The target is a ParB/Sulfiredoxin domain-containing protein from Planctomycetota.

Target sequence: MAGPIVVRVDPRALHLPTTRPEGADPAKLQRQIARFGRSSDGMPEIQETRGSDGHFMINDGVTRATRIAKLAPGDDVPAIIIAQSRHPVGMLRTIQEKLP

Starting minibinder: SKLRKERRDFKMKISKMTLEEFKENLGDIIKTFKKLSKLSKKENKKSIKKIKELEAELYKKYYDDSDAIEYFIEQINDIFSDLDDDYN

Modelled complex:
Amino acid sequence: MAGPIVVRVDPRALHLPTTRPEGADPAKLQRQIARFGRSSDGMPEIQETRGSDGHFMINDGVTRATRIAKLAPGDDVPAIIIAQSRHPVGMLRTIQEKLP
Amino acid sequence: SKLRKERRDFKMKISKMTLEEFKENLGDIIKTFKKLSKLSKKENKKSIKKIKELEAELYKKYYDDSDAIEYFIEQINDIFSDLDDDYN
């Protein structure tokens, strides 16, 4: 199978990684808001792990996912699955639950 | 950016390995990870310490653990995020 498939996803429903349980770093988020506002133009795809439960955990992109979830709720973002887990991820908090 | 794509491709390659392949190539995997971490001008003492701690932990604690690869990917995502350029 050729290169990775990019899909559109609602960032609010994505689960936070175990290394970022409190969500986006506030200073980084404010810098991204200042530079990009609510725009997803040219946004690098969110990188995800698919859990065994069919839910998705963010590997890369917590800040940009949070920015869109906060400033443009209802907009989707580009995403790509980079890994599979044999464990569920649905017990992790979502971007929505940890919106600042 | 080219570095963000290289880091993504590295993670995808690692995620597809069996534990046996990961263990057999761990030295080269760590070398590549260090290379990808040193291309950023934001490299700092905190990130270097995290990289050294991850290397030690993989050899000591996770070497034979079936979750070693997932642990590695989660930890390097954290480190790469600390090194990330704010331009995206």
């Amino acid at each position: 199978m050729a290169g990775p498939i990019v899909v559109r996803v609602d960032p609010r429903a994505l689960h936070l990684p175990t290394t970022r349980p409190e969500g986006a770093d506030p200073a980084k988020l404010q810098r991204q808001i200042a530079r990009f506002g609510r725009s997803s133009d040219g946004m690098p795809e969110i990188q995800e792990t698919r859990g065994s439960d069919g839910h998705f955990m963010i590997n890369d992109g917590v800040t940009r996912a949070t920015r869109i979830a906060k400033l443009a709720p209802g907009d989707d973002v580009p995403a790509i699955i980079i890994a599979q887990s044999r464990h569920p991820v649905g017990m992790l908090r979502t971007i929505q639950e940890k919106l600042p | 950016s080219k570095l963000r794509k290289e880091r993504r491709d590295f993670k995808m390659k690692i995620s597809k390995m069996t534990l046996e392949e990961f263990k057999e190539n761990l030295g080269d995997i760590i070398k590549t990870f260090k290379k990808l971490s040193k291309l950023s001008k934001k490299e700092n003492k905190k990130s270097i310490k995290k990289i050294k701690e991850l290397e030690a932990e993989l050899y000591k604690k996770y070497y034979d653990d079936s979750d070693a690869i997932e642990y590695f990917i989660e930890q390097i995502n954290d480190i790469f995020s600390d090194l990330d350029d704010d331009y995206n």

Nothing here was measured: every structure and every effect on binding is a computational prediction.

## Mutant 1: R8N and N77H

As long as R8N and N77H are included, the binder is predicted to fall far short of the parent sequence, here the starting design. Asn8 hydrogen-bonds to target Gln47, where arginine packed, while His77 stays against target Asn59 but loses the hydrogen bond. Binder Lys11 and Ser15 also lose contacts with target Ile82 and Ala83, suggesting that helix 1 has loosened.

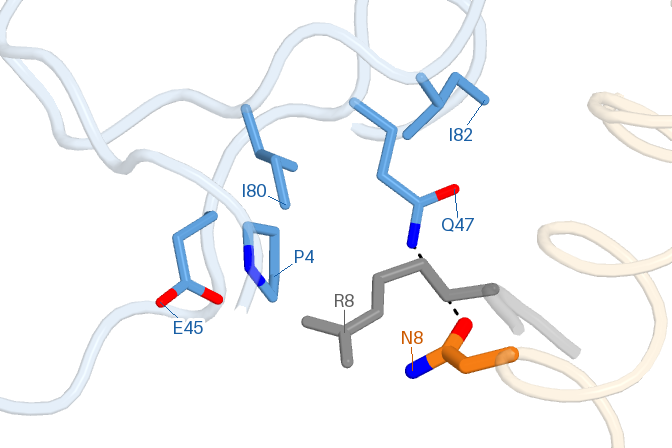
R8N, with the old side chain gray, the new one orange, and target residues including Gln47 and Ile82 blue. Dashes in these pictures mark polar contacts in a single prediction; the text goes by what most predictions agree on, which may be fewer bonds.

## Mutant 2: S15A and E70K

Should the binder carry S15A and E70K, its predicted affinity holds about steady. Ala15 still rests on target Ala83 but cannot make serine's hydrogen bond to the Ile82 backbone. Lys70 leaves target Ser85, glutamate's partner, to pack on His87. Neither hydrogen bond seems essential.

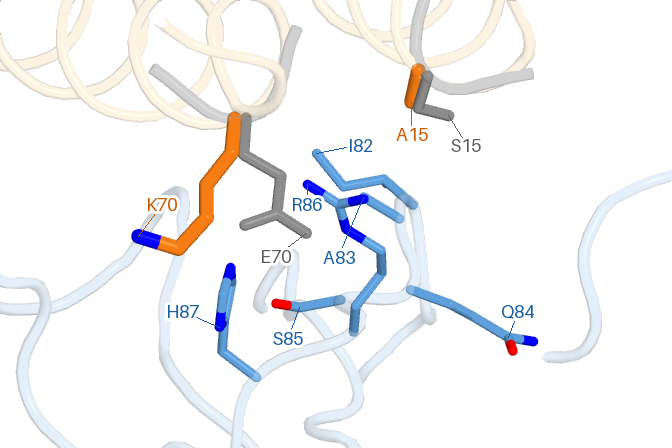
E70K and S15A beside the target stretch from Ile82 to His87.

## Mutant 3: D82E and Y87F

In terms of predicted binding, D82E with Y87F is neither a gain nor a loss. The longer Glu82 drops its salt bridge to target Arg20, as does the unchanged binder Asp78, at surprisingly little cost. In the binder's tail, Phe87 only grazes target Phe36, much as tyrosine did.

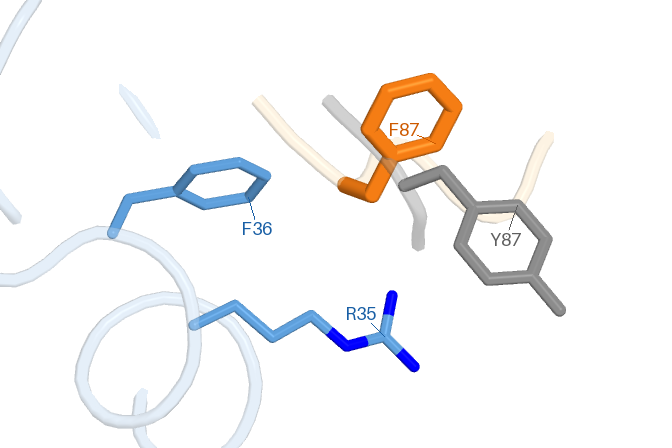
Y87F near target Arg35 and Phe36.

## Mutant 4: R4E, K11L and S15K

Honestly, the R4E, K11L, S15K mutant looks like a large step backward in the model, which finds no convincing way to dock it. All three changes lie in helix 1. Glu4 puts an acid where arginine paired with target Glu45, Leu11 cannot hydrogen-bond to target Gln47, and Lys15 may crowd target Ala83. Any of them could be responsible.

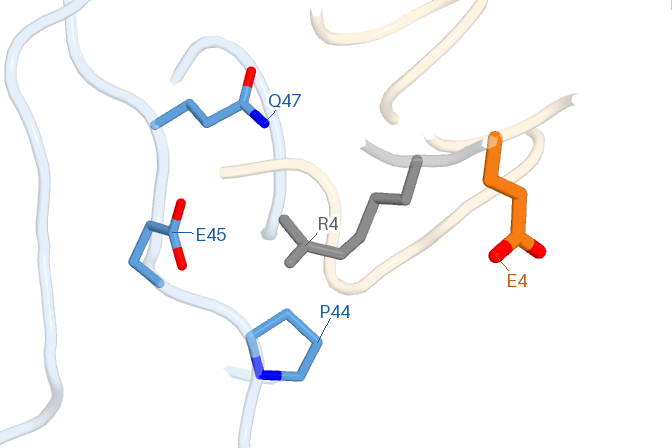
R4E laid onto the parent's pose, near target Pro44, Glu45 and Gln47.

## Mutant 5: R8H, E74A and Q75Y

With R8H, E74A and Q75Y included, the binder is expected to badly underperform the parent sequence, and its placement is uncertain. Previously, Arg8 lay against target Gln47, Glu74 engaged target Thr18 and Met57, and Gln75 brushed target Thr19. Shortening the first two and enlarging the third may disturb both contact helices at once.

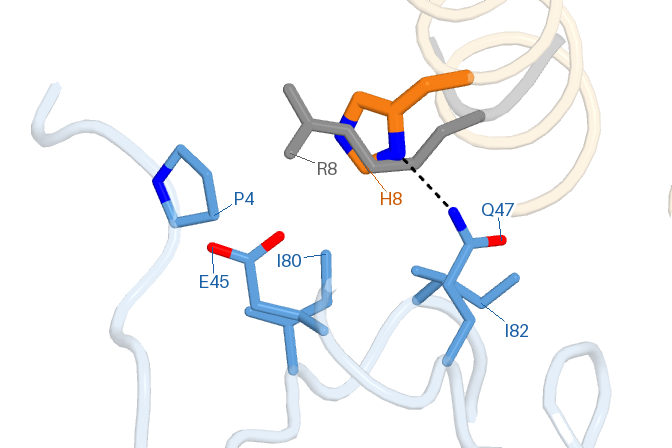
R8H with target Glu45, Gln47, Ile80 and Ile82.

## Mutant 6: R4Q and M12S

Should the binder carry R4Q and M12S, its computed affinity falls sharply. Neutral Gln4 loses both the salt bridge to target Glu45 and the packing on Pro44. Ser12, small and polar, hardly reaches the target Ile82 that methionine covered. Helix 1 plausibly loses two anchors, and new contacts from the tail do not compensate.

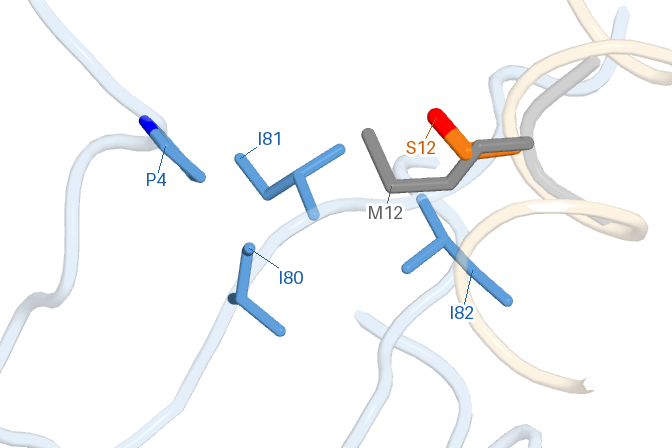
M12S facing target Pro4 and Ile80 to Ile82.

## Mutant 7: R4K and E74H

For predicted binding, R4K with E74H is a major step backward, leaving no reliable pose. Lysine keeps the charge that paired with target Glu45 but lacks arginine's flat, many-donor tip. Histidine puts a rigid ring where glutamate met target Thr18 and Met57. The two effects cannot be separated.

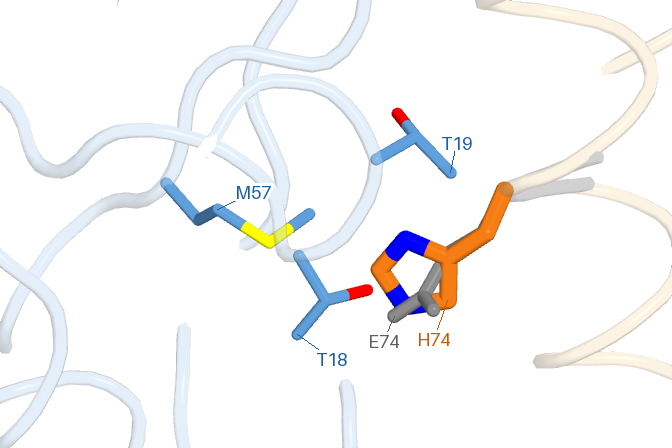
E74H beside target Thr18, Thr19 and Met57.

## Mutant 8: R8Y, K11Q and D82E

The R8Y, K11Q, D82E mutant looks like a step backward in the prediction. Tyr8 trades target Gln47 for the hydrophobic Pro4, Ile80 and Ile82. Gln11 keeps the hydrogen bond to target Gln47 but no longer packs on Ile82, and Glu82 again loses target Arg20. Since D82E was tolerated earlier, I suspect helix 1, despite tyrosine's added packing.

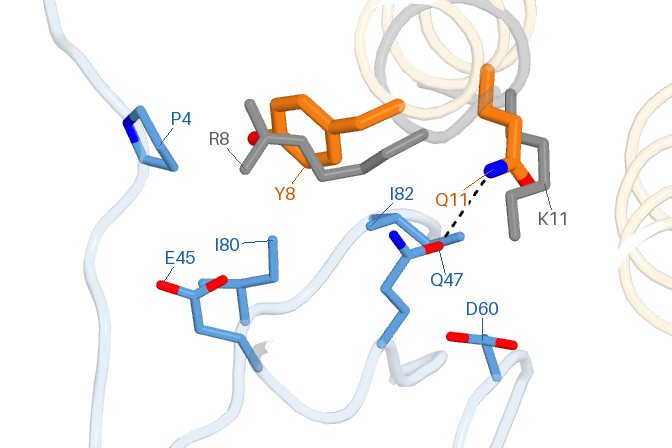
R8Y and K11Q among target Pro4, Gln47, Ile80 and Ile82.

## Mutant 9: M12K and D78Q

As long as M12K and D78Q are present, the binder is predicted to trail the parent sequence by a wide margin, with no dependable docking. Lys12 brings a charge to where methionine met the greasy target Ile82. Gln78, in helix 4, removes the charge that paired with target Arg20. Both are plausible costs.

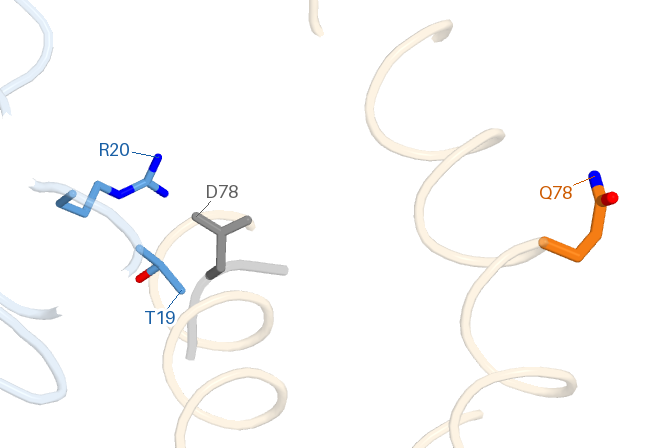
D78Q laid onto the parent's pose, next to target Thr19 and Arg20.

## Mutant 10: D67L and I73N

Give the binder D67L and I73N, and its predicted affinity drops steeply. Leu67, in the loop before helix 4, still packs on target His87 but forfeits the hydrogen bond to it and the salt bridge to Arg86. Ile73 only skimmed target Asn59, so any harm from Asn73 may come through the binder's own fold.

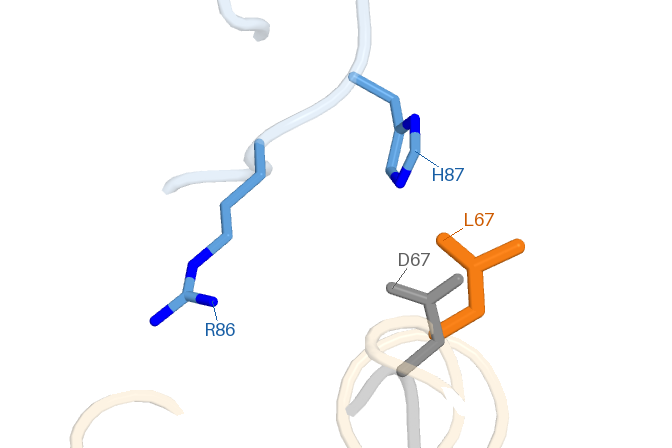
D67L against target Arg86 and His87.

## Mutant 11: E74D and N88A

In terms of modelled binding, E74D with N88A comes out about even. The shorter Asp74 loses its hold on target Thr18 and Met57. The terminal Ala88 leaves target Pro44 and hydrogen-bonds through its backbone to Gln32 and Thr63, while binder Asp86 gains a salt bridge to target Arg35. The tail may repay what helix 4 loses.

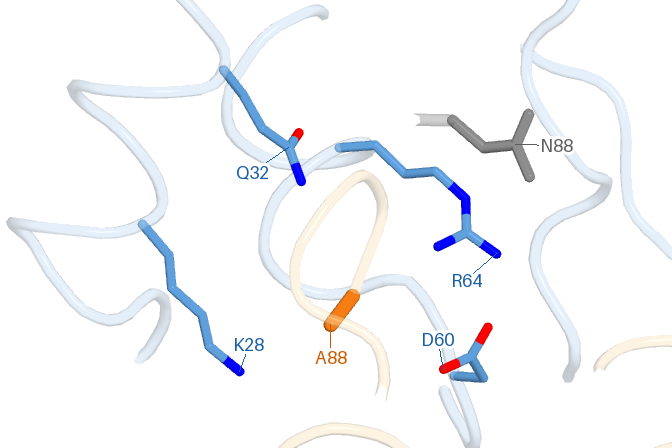
N88A, with the old binder laid onto the new pose, near target Lys28, Gln32, Asp60 and Arg64.

## Mutant 12: R8E and D82E

Frankly, the R8E, D82E mutant looks much worse in the model and has no trustworthy pose. D82E was tolerated alongside Y87F, so suspicion falls on Glu8. It reverses the charge of a side chain that lay on target Gln47, and may be repelled by the target's nearby Glu45.

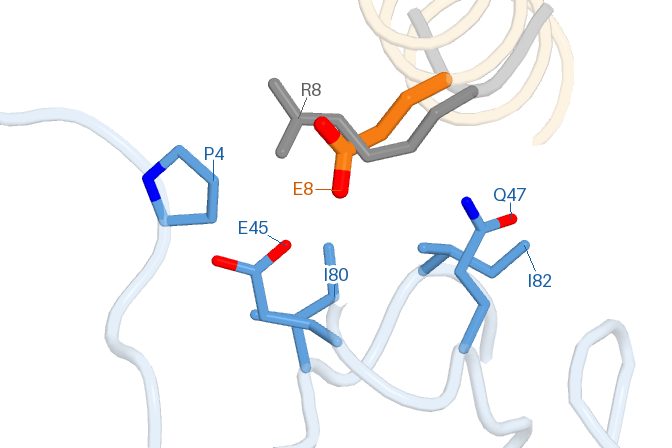
R8E with target Glu45, Gln47 and Ile82.

## Mutant 13: S37A and E74I

With S37A and E74I included, the binder is predicted to outbind the parent sequence. Ile74 gives up the hydrogen bond to target Thr18 and keeps the packing on Met57, a sulfur-containing, nonpolar partner that should suit it. Binder Tyr87 also settles on target Met43 and Pro44. Position 37 has no lasting target contact either way, though alanine could stabilize helix 2. Both changes are carried forward as the new parent.

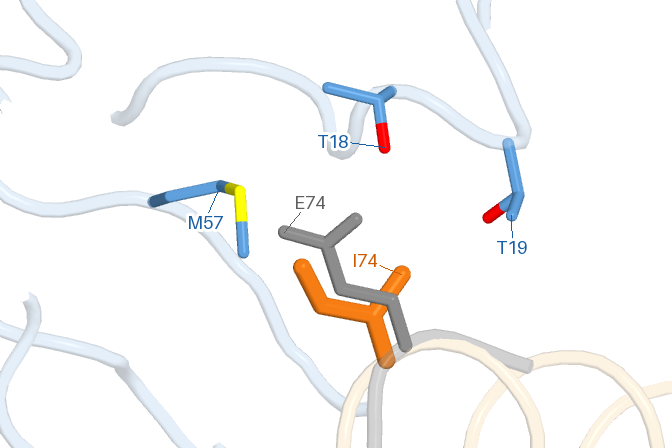
E74I beside target Thr18, Thr19 and Met57.

## Mutant 14: S15A and D64N

Should the binder carry S15A and D64N, its computed affinity rises. As before, Ala15 sheds the hydrogen bond to the target's Ile82 backbone and stays on Ala83. Loop position 64 makes no consistent target contact as either residue. The contacts do not explain the gain, and S15A with E70K was neutral. Both changes join the parent sequence.

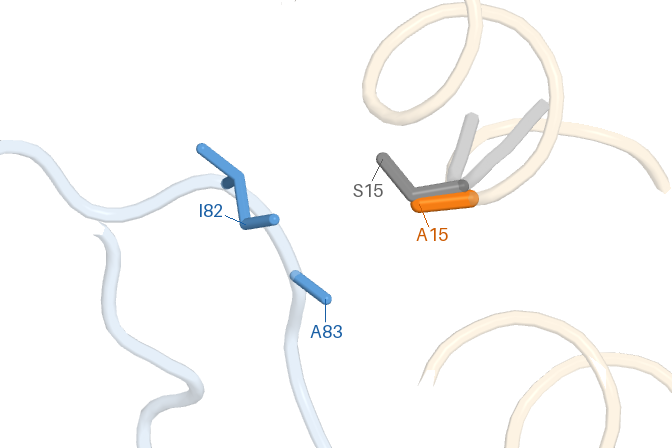
S15A facing target Ile82 and Ala83.

## Mutant 15: S66Q and I73Q

In terms of predicted binding, S66Q with I73Q is a step backward. Gln66 loses serine's hydrogen bond and scarcely meets target Arg86. Gln73 skims target Asn59 as isoleucine did, but may support the binder's fold less well. Elsewhere, binder Arg8 gains a salt bridge to target Glu45, while binder Asp84 moves unfavorably close to target Asp60.

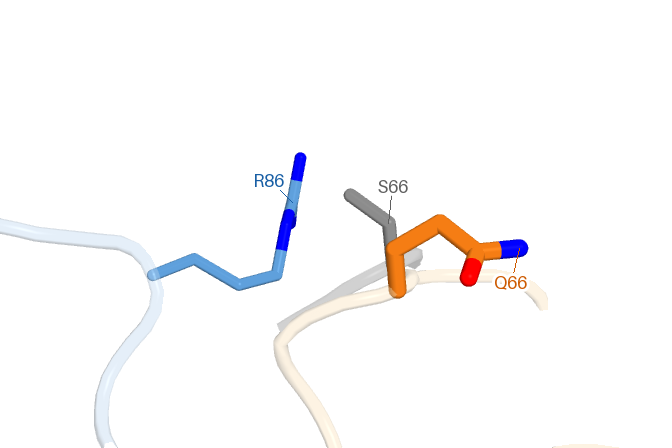
S66Q next to target Arg86.

## Mutant 16: D67E and S81K

The D67E, S81K mutant looks like a heavy loss in the prediction. Glu67 holds target His87 but misses the Arg86 salt bridge, so charge alone seems insufficient. Ser81 hydrogen-bonded through its backbone to target Lys28; Lys81 instead puts a positive charge beside target Arg20. Binder Asp78 loses its salt bridge to that arginine, consistent with repulsion.

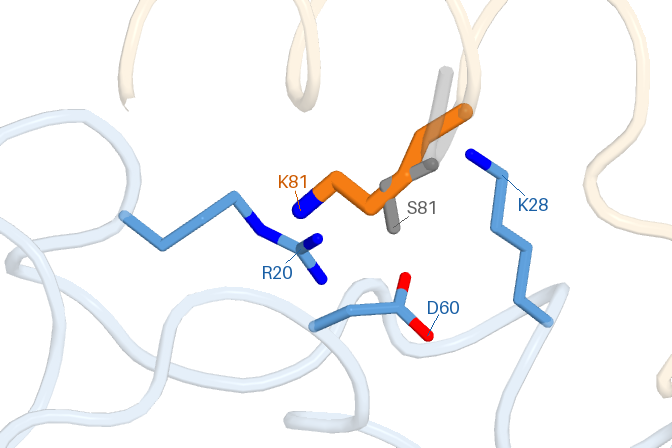
S81K among target Arg20, Lys28 and Asp60.

## Mutant 17: S66P, N77S and Y87W

As long as S66P, N77S and Y87W are included, the binder is expected to outdo the parent sequence. Pro66 packs on target Arg86 instead of hydrogen-bonding to it, and Ser77 stays against target Asn59. Where Tyr87 made a backbone hydrogen bond to target Gln32, Trp87 makes one to Arg64 and spreads its larger ring across Phe36, Gly42, Met43, Pro44 and Arg64. Binder Ser81 now hydrogen-bonds to target Asp60, and binder Asp82 pairs with target Lys28. Tryptophan is my likeliest explanation, though it is never tested alone. All three changes are kept.

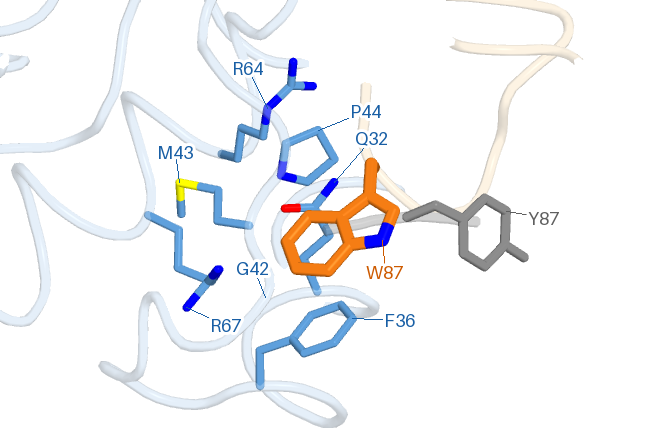
Y87W with target Phe36, Gly42, Met43, Pro44 and Arg64.

## Mutant 18: R8M and D86E

Should the binder carry R8M and D86E, its predicted affinity stays about level. Met8 preserves the packing on target Gln47 and adds Ile80, suggesting that a long, flexible side chain can serve here without a charge. Glu86 loses the salt bridge to target Arg35, and the tail sheds hydrogen bonds to Thr63 and Arg64. These effects may cancel, and the parent sequence stays.

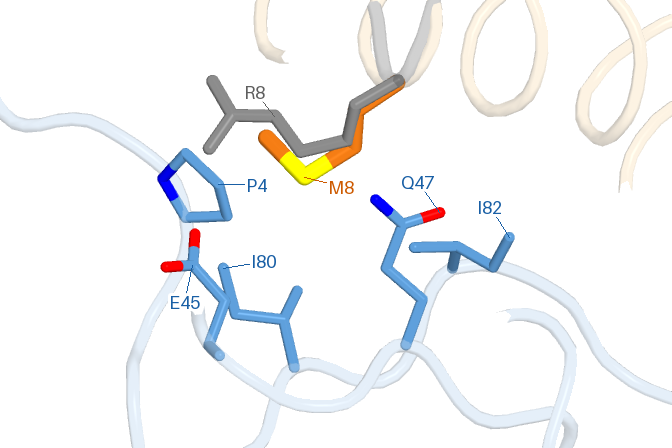
R8M with target Gln47, Ile80 and Ile82.

## What the predictions favor

The best design is mutant 17, which carries S15A, S37A, D64N, S66P, E74I, N77S and Y87W. It docks confidently and is predicted to bind far better than the starting design.

Final minibinder: SKLRKERRDFKMKIAKMTLEEFKENLGDIIKTFKKLAKLSKKENKKSIKKIKELEAELYKKYYNDPDAIEYFIIQISDIFSDLDDDWN

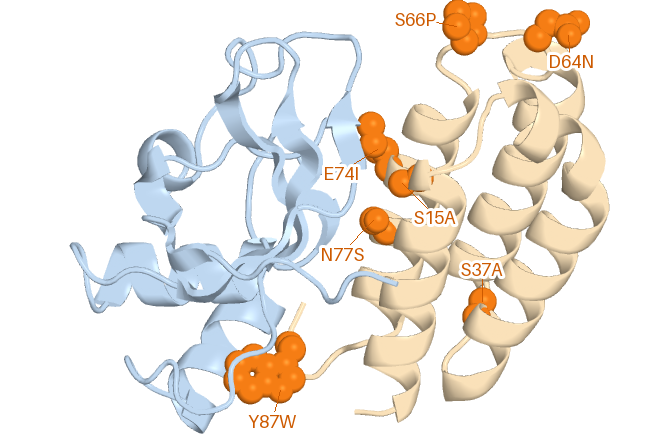
The final complex, with the target pale blue, the binder pale orange and the changed side chains as orange spheres.

Because changes always came in groups, each preference is an inference. On binder helix 1, the predictions favor Arg4 near the target's Pro44 and acidic residues, a long, flexible side chain at position 8 against target Gln47, and Lys11 and Met12 covering target Ile82. Position 15 does well with a small residue facing target Ala83.

Along the loop and helix 4, they favor Asp67 against target Arg86 and His87, nonpolar Ile74 on target Met57, and small Ser81 beside target Asp60. Proline suits position 66, and serine 77. Acids at 78, 82, 85 and 86 complement the target's Arg20, Lys28, Arg31 and Arg35, although some of these salt bridges seem dispensable. The tail does best with a large aromatic, Trp87, on the target patch around Phe36, Met43 and Pro44.

The predictions argue against replacing binder Arg4 or Asp67, putting an acid at 8, making 12 or 73 polar, or placing a positive charge at 81 beside target Arg20.